Student: What surface does this minibinder cover on its target, a tautomerase domain-containing protein from Trichostrongylidae?

Target: MPMVRVATNLPDKDVPANFEERLTDLLAESMNKPRARIAVEMMAGQRIMHGGVRNPVVLIKVHILYL

Starting binder: EIYVVKVDVDGLSLPIVYEVKNGKKFAYVPYVSFEEDDEDVLKKMKNINPEDVEKAFKEKGIDVEIDLHLNDDGTIDLDLVVEL

This is the structural model for those sequences.
């Protein structure tokens, strides 16, 4: 089952409200998997530093079980 | 508005999806586009060079860092950092 974690230092109000649903739909089409087998986690407002700075960034982790 | 950008690296088609709202990008990369029982896709993912994928996305205007990890148990971890 694909599990997707999305973290960003953007505040929640700046993240599209239907982001998880849209990502689920795209993963289902791309992976040829039913929506029921996809998990998407959205973590807005996180304290994130990248390259020594706190510029806007999105961290994405996808865990895929082939087969 | 939602955009799909696809890049081809070593025979793999890698989509990245992003949405622009109020002039800001929100990006996510779902990769799995494979035919069932496609050994060729598994081989390509094991041999992909993340730097080549990053360069292909950079040519499309997307700044991304990619780490791909093939685990011994047959799972794959894909870690992406998308600079907005």
């Amino acid at each position: 089952m694909p599990m997707v974690r999305v973290a960003t230092n953007l505040p929640d109000k700046d993240v599209p409200a239907n982001f998880e649903e849209r990502l689920t739909d795209l993963l289902a089409e791309s992976m040829n998997k039913p929506r029921a087998r996809i998990a998407v986690e959205m973590m807005a407002g996180q304290r994130i530093m990248h390259g020594g700075v706190r510029n806007p960034v999105v961290l994405i982790k996808v865990h895929i079980l082939y087969l | 508005e939602i955009y799909v950008v696809k890049v081809d690296v070593d025979g793999l088609s890698l989509p990245i999806v992003y949405e622009v709202k109020n002039g800001k990008k929100f990006a996510y990369v779902p990769y799995v586009s494979f035919e069932e029982d496609d050994e060729d896709v598994l081989k390509k993912m094991k041999n992909i060079n993340p730097e080549d994928v990053e360069k292909a996305f950079k040519e499309k205007g997307i700044d991304v860092e990619i780490d791909l990890h093939l685990n011994d148990d047959g799972t794959i971890d894909l870690d992406l950092v998308v600079e907005l």

Tutor: Binder strand 5 pairs with the target strand running from Val58 to Ile64, while other binder residues cover the neighbouring helix around target Phe19, Leu23 and Leu27. All structures and binding outcomes here are computed, not measured. Mutations are always in the binder, and each design is compared with the reference, the best so far.

Student: Would p.Leu80Ala with p.Leu84Phe be a step backward?

Tutor: Yes, predicted binding worsens. Leu80 rests on target Ile60, and Leu84 on target Leu10, Pro56 and Val58. Alanine may leave a gap and phenylalanine may crowd its site, but the variant has no reliable pose to inspect.

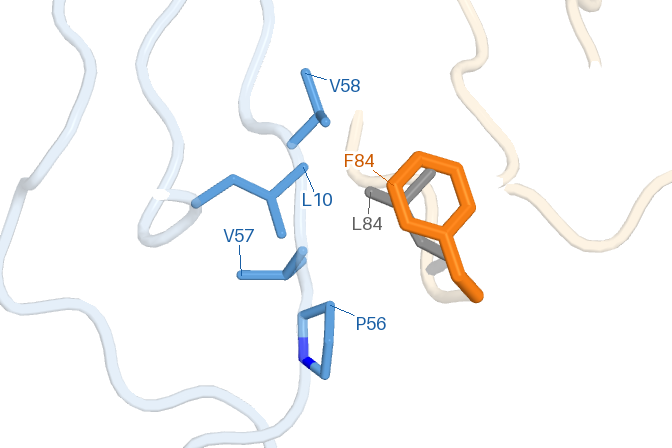
p.Leu84Phe beside target Leu10, Pro56 and Val58, with the old side chain gray, the new one orange and target residues blue. Dashes in these pictures mark polar contacts in a single prediction; a bond that most other predictions lack is treated as absent in the text.

Student: Is the p.Tyr31Glu, p.Asp79Trp and p.Val82Ile variant a stronger binder?

Tutor: No, it is predicted to be weaker. Tyr31 grazes target Ile64 and Tyr66, Asp79 forms a salt bridge with target Lys61, and Val82 bonds through its backbone to target Val58. Tryptophan cannot keep that salt bridge, though with the new pose uncertain, the cause stays open.

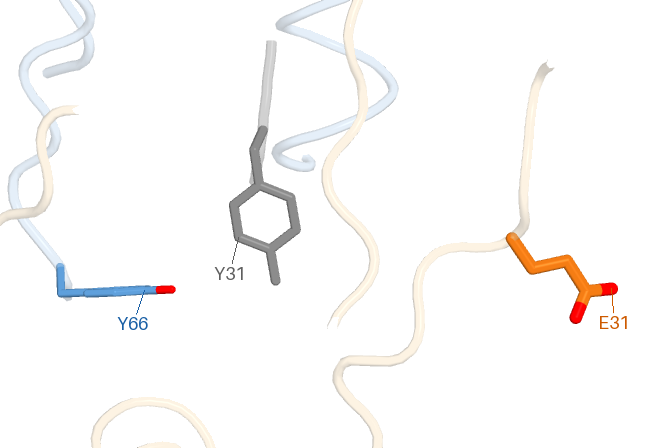
p.Tyr31Glu near target Tyr66, with the variant laid onto the earlier design's pose.

Student: Would p.Leu78Ile, p.Asp79Glu and p.Val81Ile be a gain or a loss?

Tutor: Neither, in the prediction, so the reference stays. Ile78 keeps the backbone bond to target Val62, Glu79 still pairs with target Lys61, and Ile81 still lies against target His50 and Leu59. Each preserves the original chemistry.

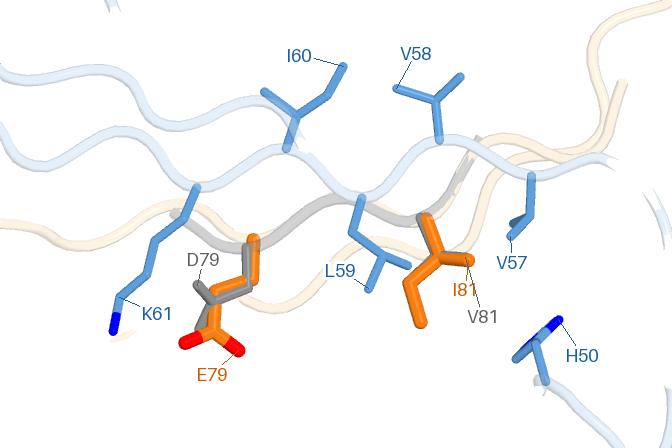
p.Val81Ile and p.Asp79Glu with target His50, Leu59 and Lys61.

Student: What is the expected outcome of p.Ile2Phe with p.Tyr28Ala?

Tutor: Probably improved binding, and this becomes the reference. Ile2 touches target Arg22; Phe2 also reaches target Phe19. Ala28 keeps target Phe19 but gives up tyrosine's contact with target Leu23. One ring may be replacing another against the helix, though neither mutation is isolated.

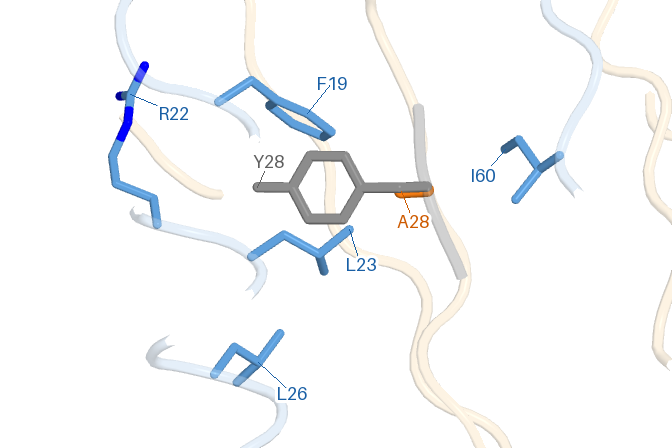
p.Tyr28Ala beside target Phe19 and Leu23.

Student: True or false: p.Asp77Glu with p.Val82Ser strengthens binding.

Tutor: False; predicted binding gets weaker, with no dependable pose. Asp77 hydrogen-bonds to target His63, and a longer acid may overshoot. Serine could keep Val82's backbone bond, but favors strands less than valine does.

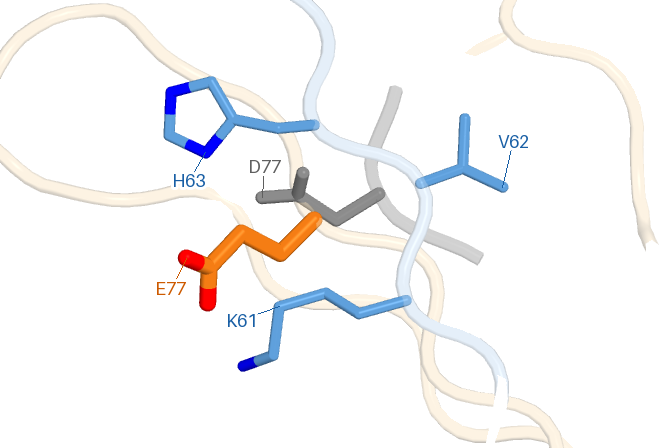
p.Asp77Glu beside target Lys61, Val62 and His63.

Student: Would p.Glu1Asp with p.Tyr31Trp set the binder back?

Tutor: No, the prediction is more like standing still, and neither is kept. Position 1 loses a marginal touch on target Arg22. Trp31, like tyrosine, covers target Leu27 and Ser30, but trades target Ile64 for Met31. Either ring seems acceptable.

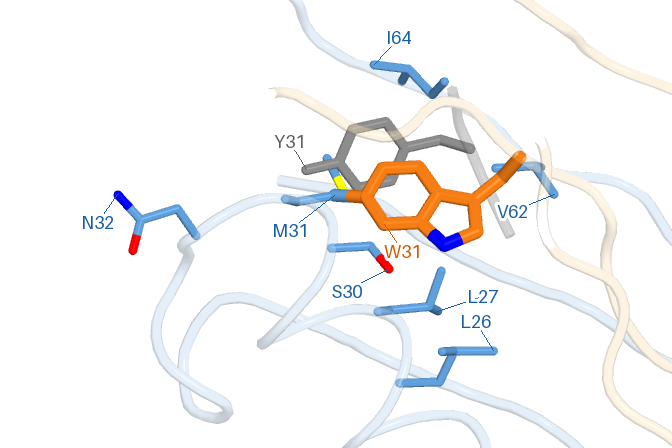
p.Tyr31Trp among target Leu27, Ser30, Met31 and Ile64.

Student: Does p.Ile76Val with p.Asp77Gln make a stronger binder than the reference?

Tutor: No, a weaker one in the model. Val76 preserves the backbone bond to target Ile64, but Gln77 loses aspartate's hydrogen bond to target His63 and leans on target Lys61 instead. That lost bond is a plausible cause.

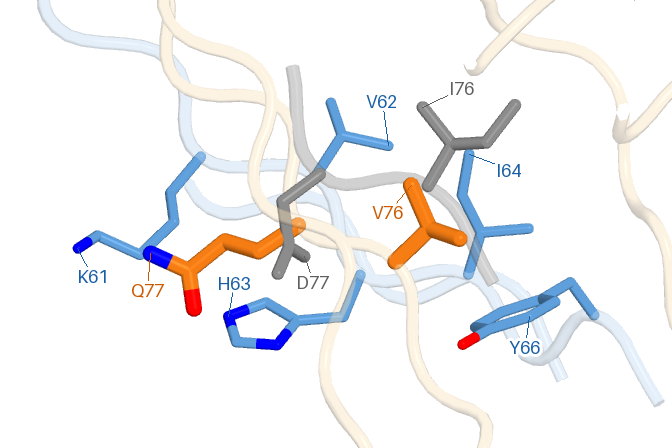
p.Ile76Val and p.Asp77Gln along target Lys61, His63 and Ile64.

Student: Gain or loss for p.Phe2Met with p.Val82Lys?

Tutor: A large predicted loss. Methionine removes the ring from target Phe19 and Arg22, while lysine puts a charge beside hydrophobic target Val58. Either could hurt, and no trustworthy pose emerges to separate them.

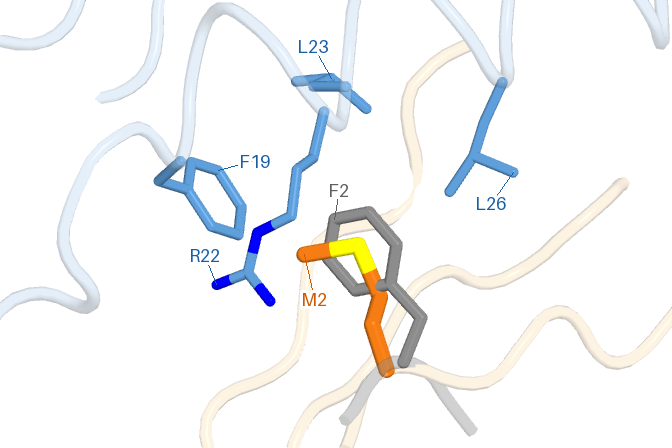
p.Phe2Met beside target Phe19 and Arg22.

Student: What should we expect from p.Lys21Asn, p.Thr75Ser and p.Ile76Val?

Tutor: Probably unchanged binding, so the reference stands. Asn21 drops lysine's hydrogen bonds to the target backbone at Lys13 and Val15. Ser75 keeps target Leu65 but leaves His63, and Val76 retains its backbone bond. Valine's tolerance here points to Gln77 as the earlier problem.

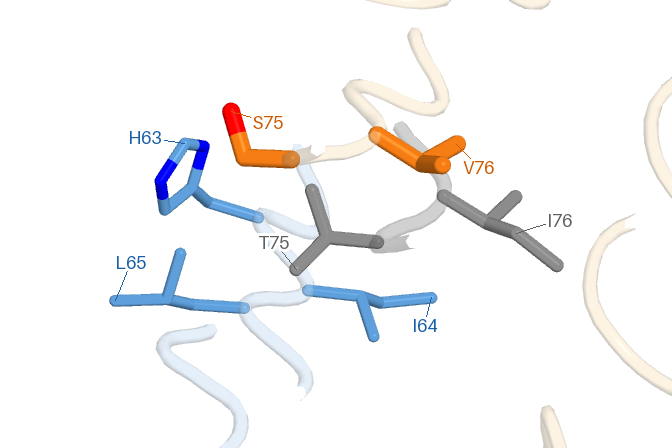
p.Thr75Ser and p.Ile76Val with target His63, Ile64 and Leu65.

Student: True or false: p.Glu1Asp, p.Leu78Ile and p.Glu83Lys strengthen binding.

Tutor: True, predicted binding improves, and all three carry forward. Their own contacts, with target Arg22, Val62 and His50 respectively, hardly change and don't explain it. Elsewhere, binder Tyr31 gains a hydrogen bond to target Ser30, and binder Gly74 a backbone bond to target Tyr66.

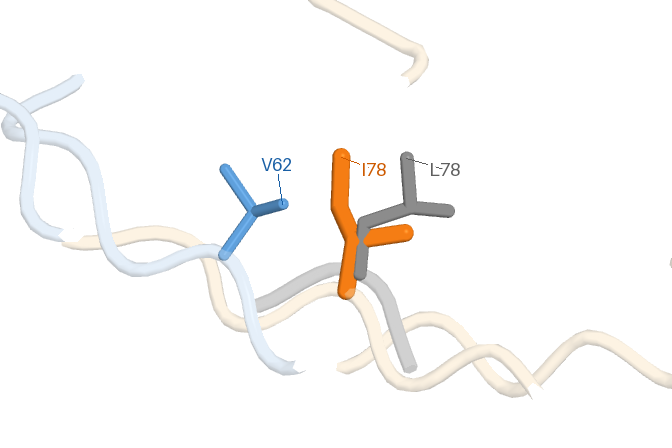
p.Leu78Ile beside target Val62.

Student: Would p.Thr75Ser with p.Val81Ile be a step backward?

Tutor: No, a predicted step forward, giving a new reference. Ser75 again holds only target Leu65, and Ile81 offers slightly more hydrocarbon to the same target His50 and Leu59. Both appear in earlier neutral designs, so their value may depend on the surrounding sequence.

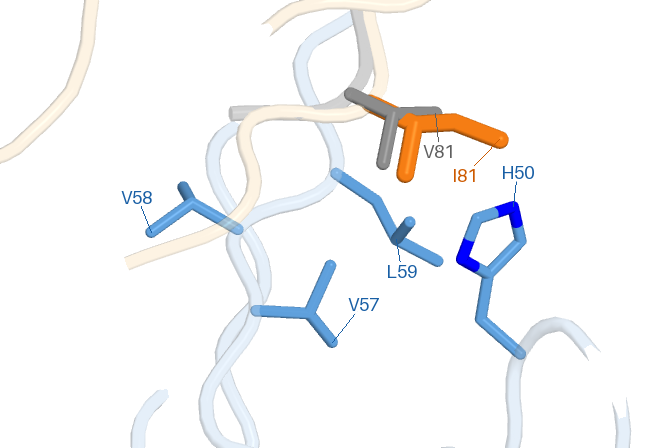
p.Val81Ile against target His50 and Leu59.

Student: Is the variant with p.Lys21Asn, p.Val32Ile and p.Phe34Tyr stronger than that reference?

Tutor: Yes, it is modelled as stronger and takes over. Asn21 keeps target Pro16 and now hydrogen-bonds to the backbone of target Asp14. Ile32 stays on target Ile64. Where Phe34 has no lasting contact, Tyr34 meets target Met31 and Asn32 and makes a backbone bond with target Ser30. The wider coverage may help, but the credit is shared.

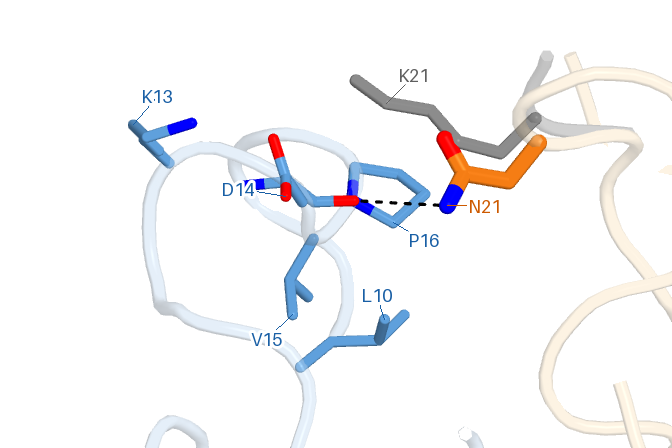
p.Lys21Asn beside target Asp14 and Pro16.

Student: Would p.Glu65Ala, p.Asp73Gln and p.Gly74Ser be a gain or a loss?

Tutor: A heavy loss, as computed. Ala65 gives up the hydrogen bond to target His50, and Gln73 a faint touch on target Leu65. Ser74 gains a backbone bond to target Tyr66, yet replacing a flexible glycine might strain the binder's turn.

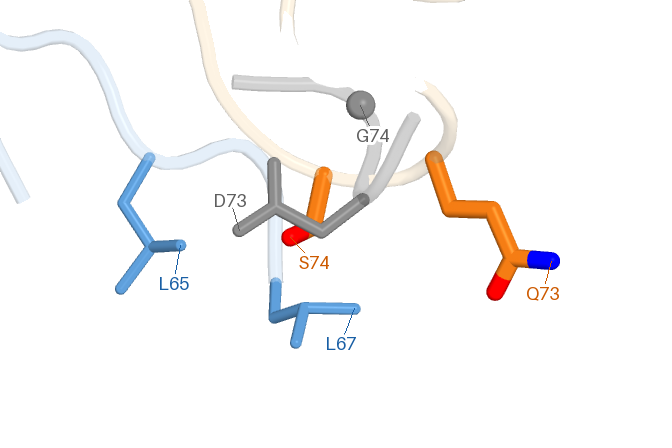
p.Gly74Ser and p.Asp73Gln near target Leu65 and Leu67.

Student: What is the expected outcome of p.Phe26Ile, p.Leu42Val and p.Ser75Tyr?

Tutor: Probably much diminished binding. Phe26 fills a hydrophobic hollow formed by target Leu10, Val15, Pro16, Phe19, Met42 and Val58; Ile26 only brushes Pro16 and Val58. Val42 gains target Tyr66, and Tyr75 adds target His63 and Ile64, but these apparently cannot repay the emptied hollow.

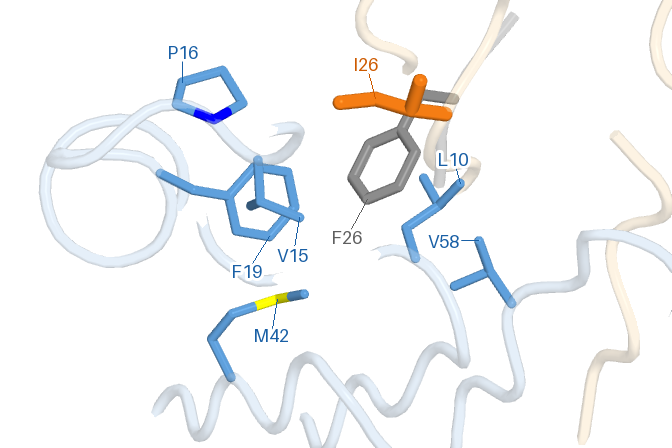
p.Phe26Ile among target Leu10, Val15, Pro16, Phe19, Met42 and Val58.

Student: True or false: p.Val4Glu, p.Val29Tyr and p.Val82Leu strengthen binding.

Tutor: False; predicted binding gets far weaker. Position 4 stays off the target, and Leu82 keeps its backbone bond. Val29 sits on target Val4 and Ile60, whereas Tyr29 shifts to target Leu23 and Leu27, and binder Tyr31 and Ile32 lose contacts. The ring may be too bulky for this spot.

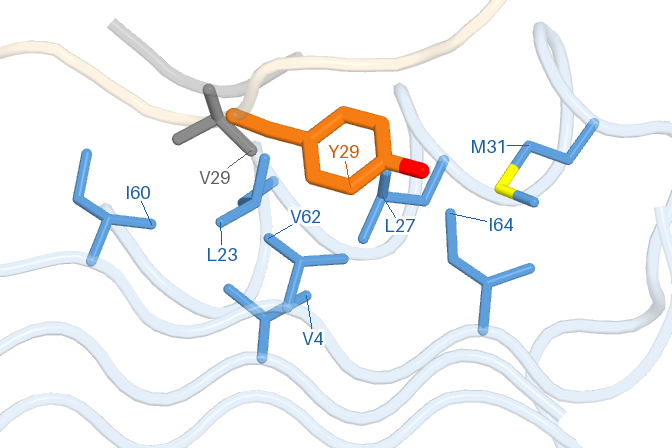
p.Val29Tyr among target Val4, Leu23, Leu27 and Ile60.

Student: Would p.Asp38Pro with p.Glu65Met be a step backward?

Tutor: No, a step forward in the model, and both are kept. Pro38 touches target Leu67 as aspartate does, perhaps suiting it better by being nonpolar. Met65 only skims target His50, so glutamate's hydrogen bond appears dispensable, and its loss alone probably doesn't explain the Ala65 design.

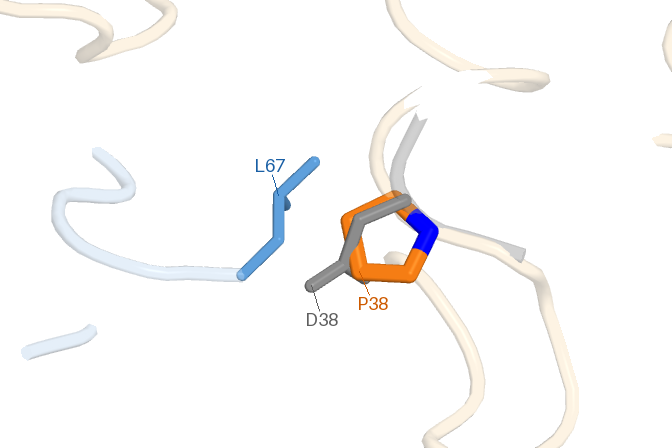
p.Asp38Pro beside target Leu67.

Student: Is the p.Glu19Phe and p.Asp79Glu variant a stronger binder?

Tutor: No, it is predicted to be much weaker. Binder Glu19 touches target Pro16 and forms a salt bridge with target Arg22. Phenylalanine abandons both for target Phe19 and Leu23, and binder Phe2, Ala27 and Val29 lose contacts. Glu79 keeps target Lys61 and is tolerated in an earlier design, so suspicion falls on position 19.

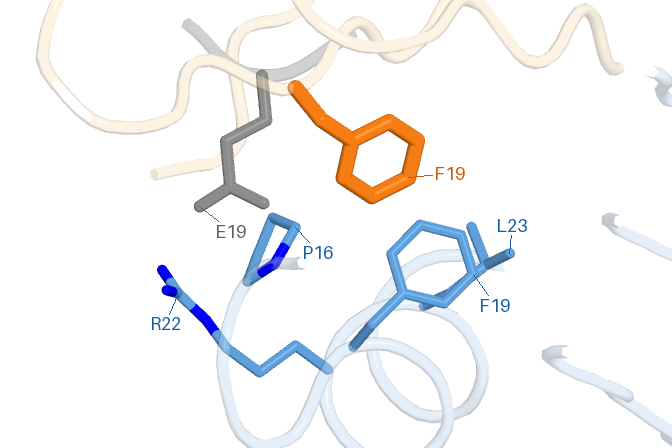
p.Glu19Phe near target Pro16, Phe19, Arg22 and Leu23.

Student: Which design is best overall?

Tutor: The one that adds p.Asp38Pro and p.Glu65Met. It has a confidently modelled interface and is predicted to bind far better than the start.

Final binder: DFYVVKVDVDGLSLPIVYEVNNGKKFAAVPYISYEEDPEDVLKKMKNINPEDVEKAFKEKGIDVMIDLHLNDDGSIDIDLIVKL

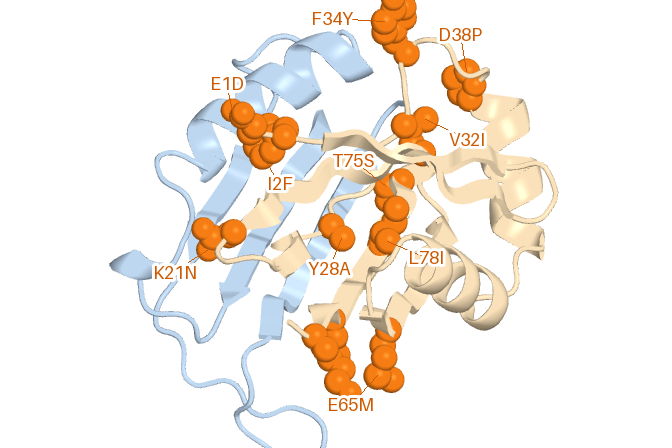
The final complex, with the target pale blue, the binder pale orange and side chains that differ from the start as orange spheres.

Student: So what does this target want from a binder?

Tutor: The predictions favor a strand whose positions 76, 78, 80, 82 and 84 pair with the target backbone and carry aliphatic side chains, including Leu80, Val82 and Leu84. Beside it, they favor Phe26 in the hydrophobic hollow, a compact Val29, and aromatic rings at 2, 31 and 34 along the target's helical face. Binder Glu19, Asp77 and an acid at 79 complement target Arg22, His63 and Lys61.

They disfavor shrinking position 26, enlarging 29, lengthening 77, or swapping the acids at 19 and 79 for rings. Every design replacing Val82 also fares worse. Because the mutations come in groups, each single-position preference remains an inference.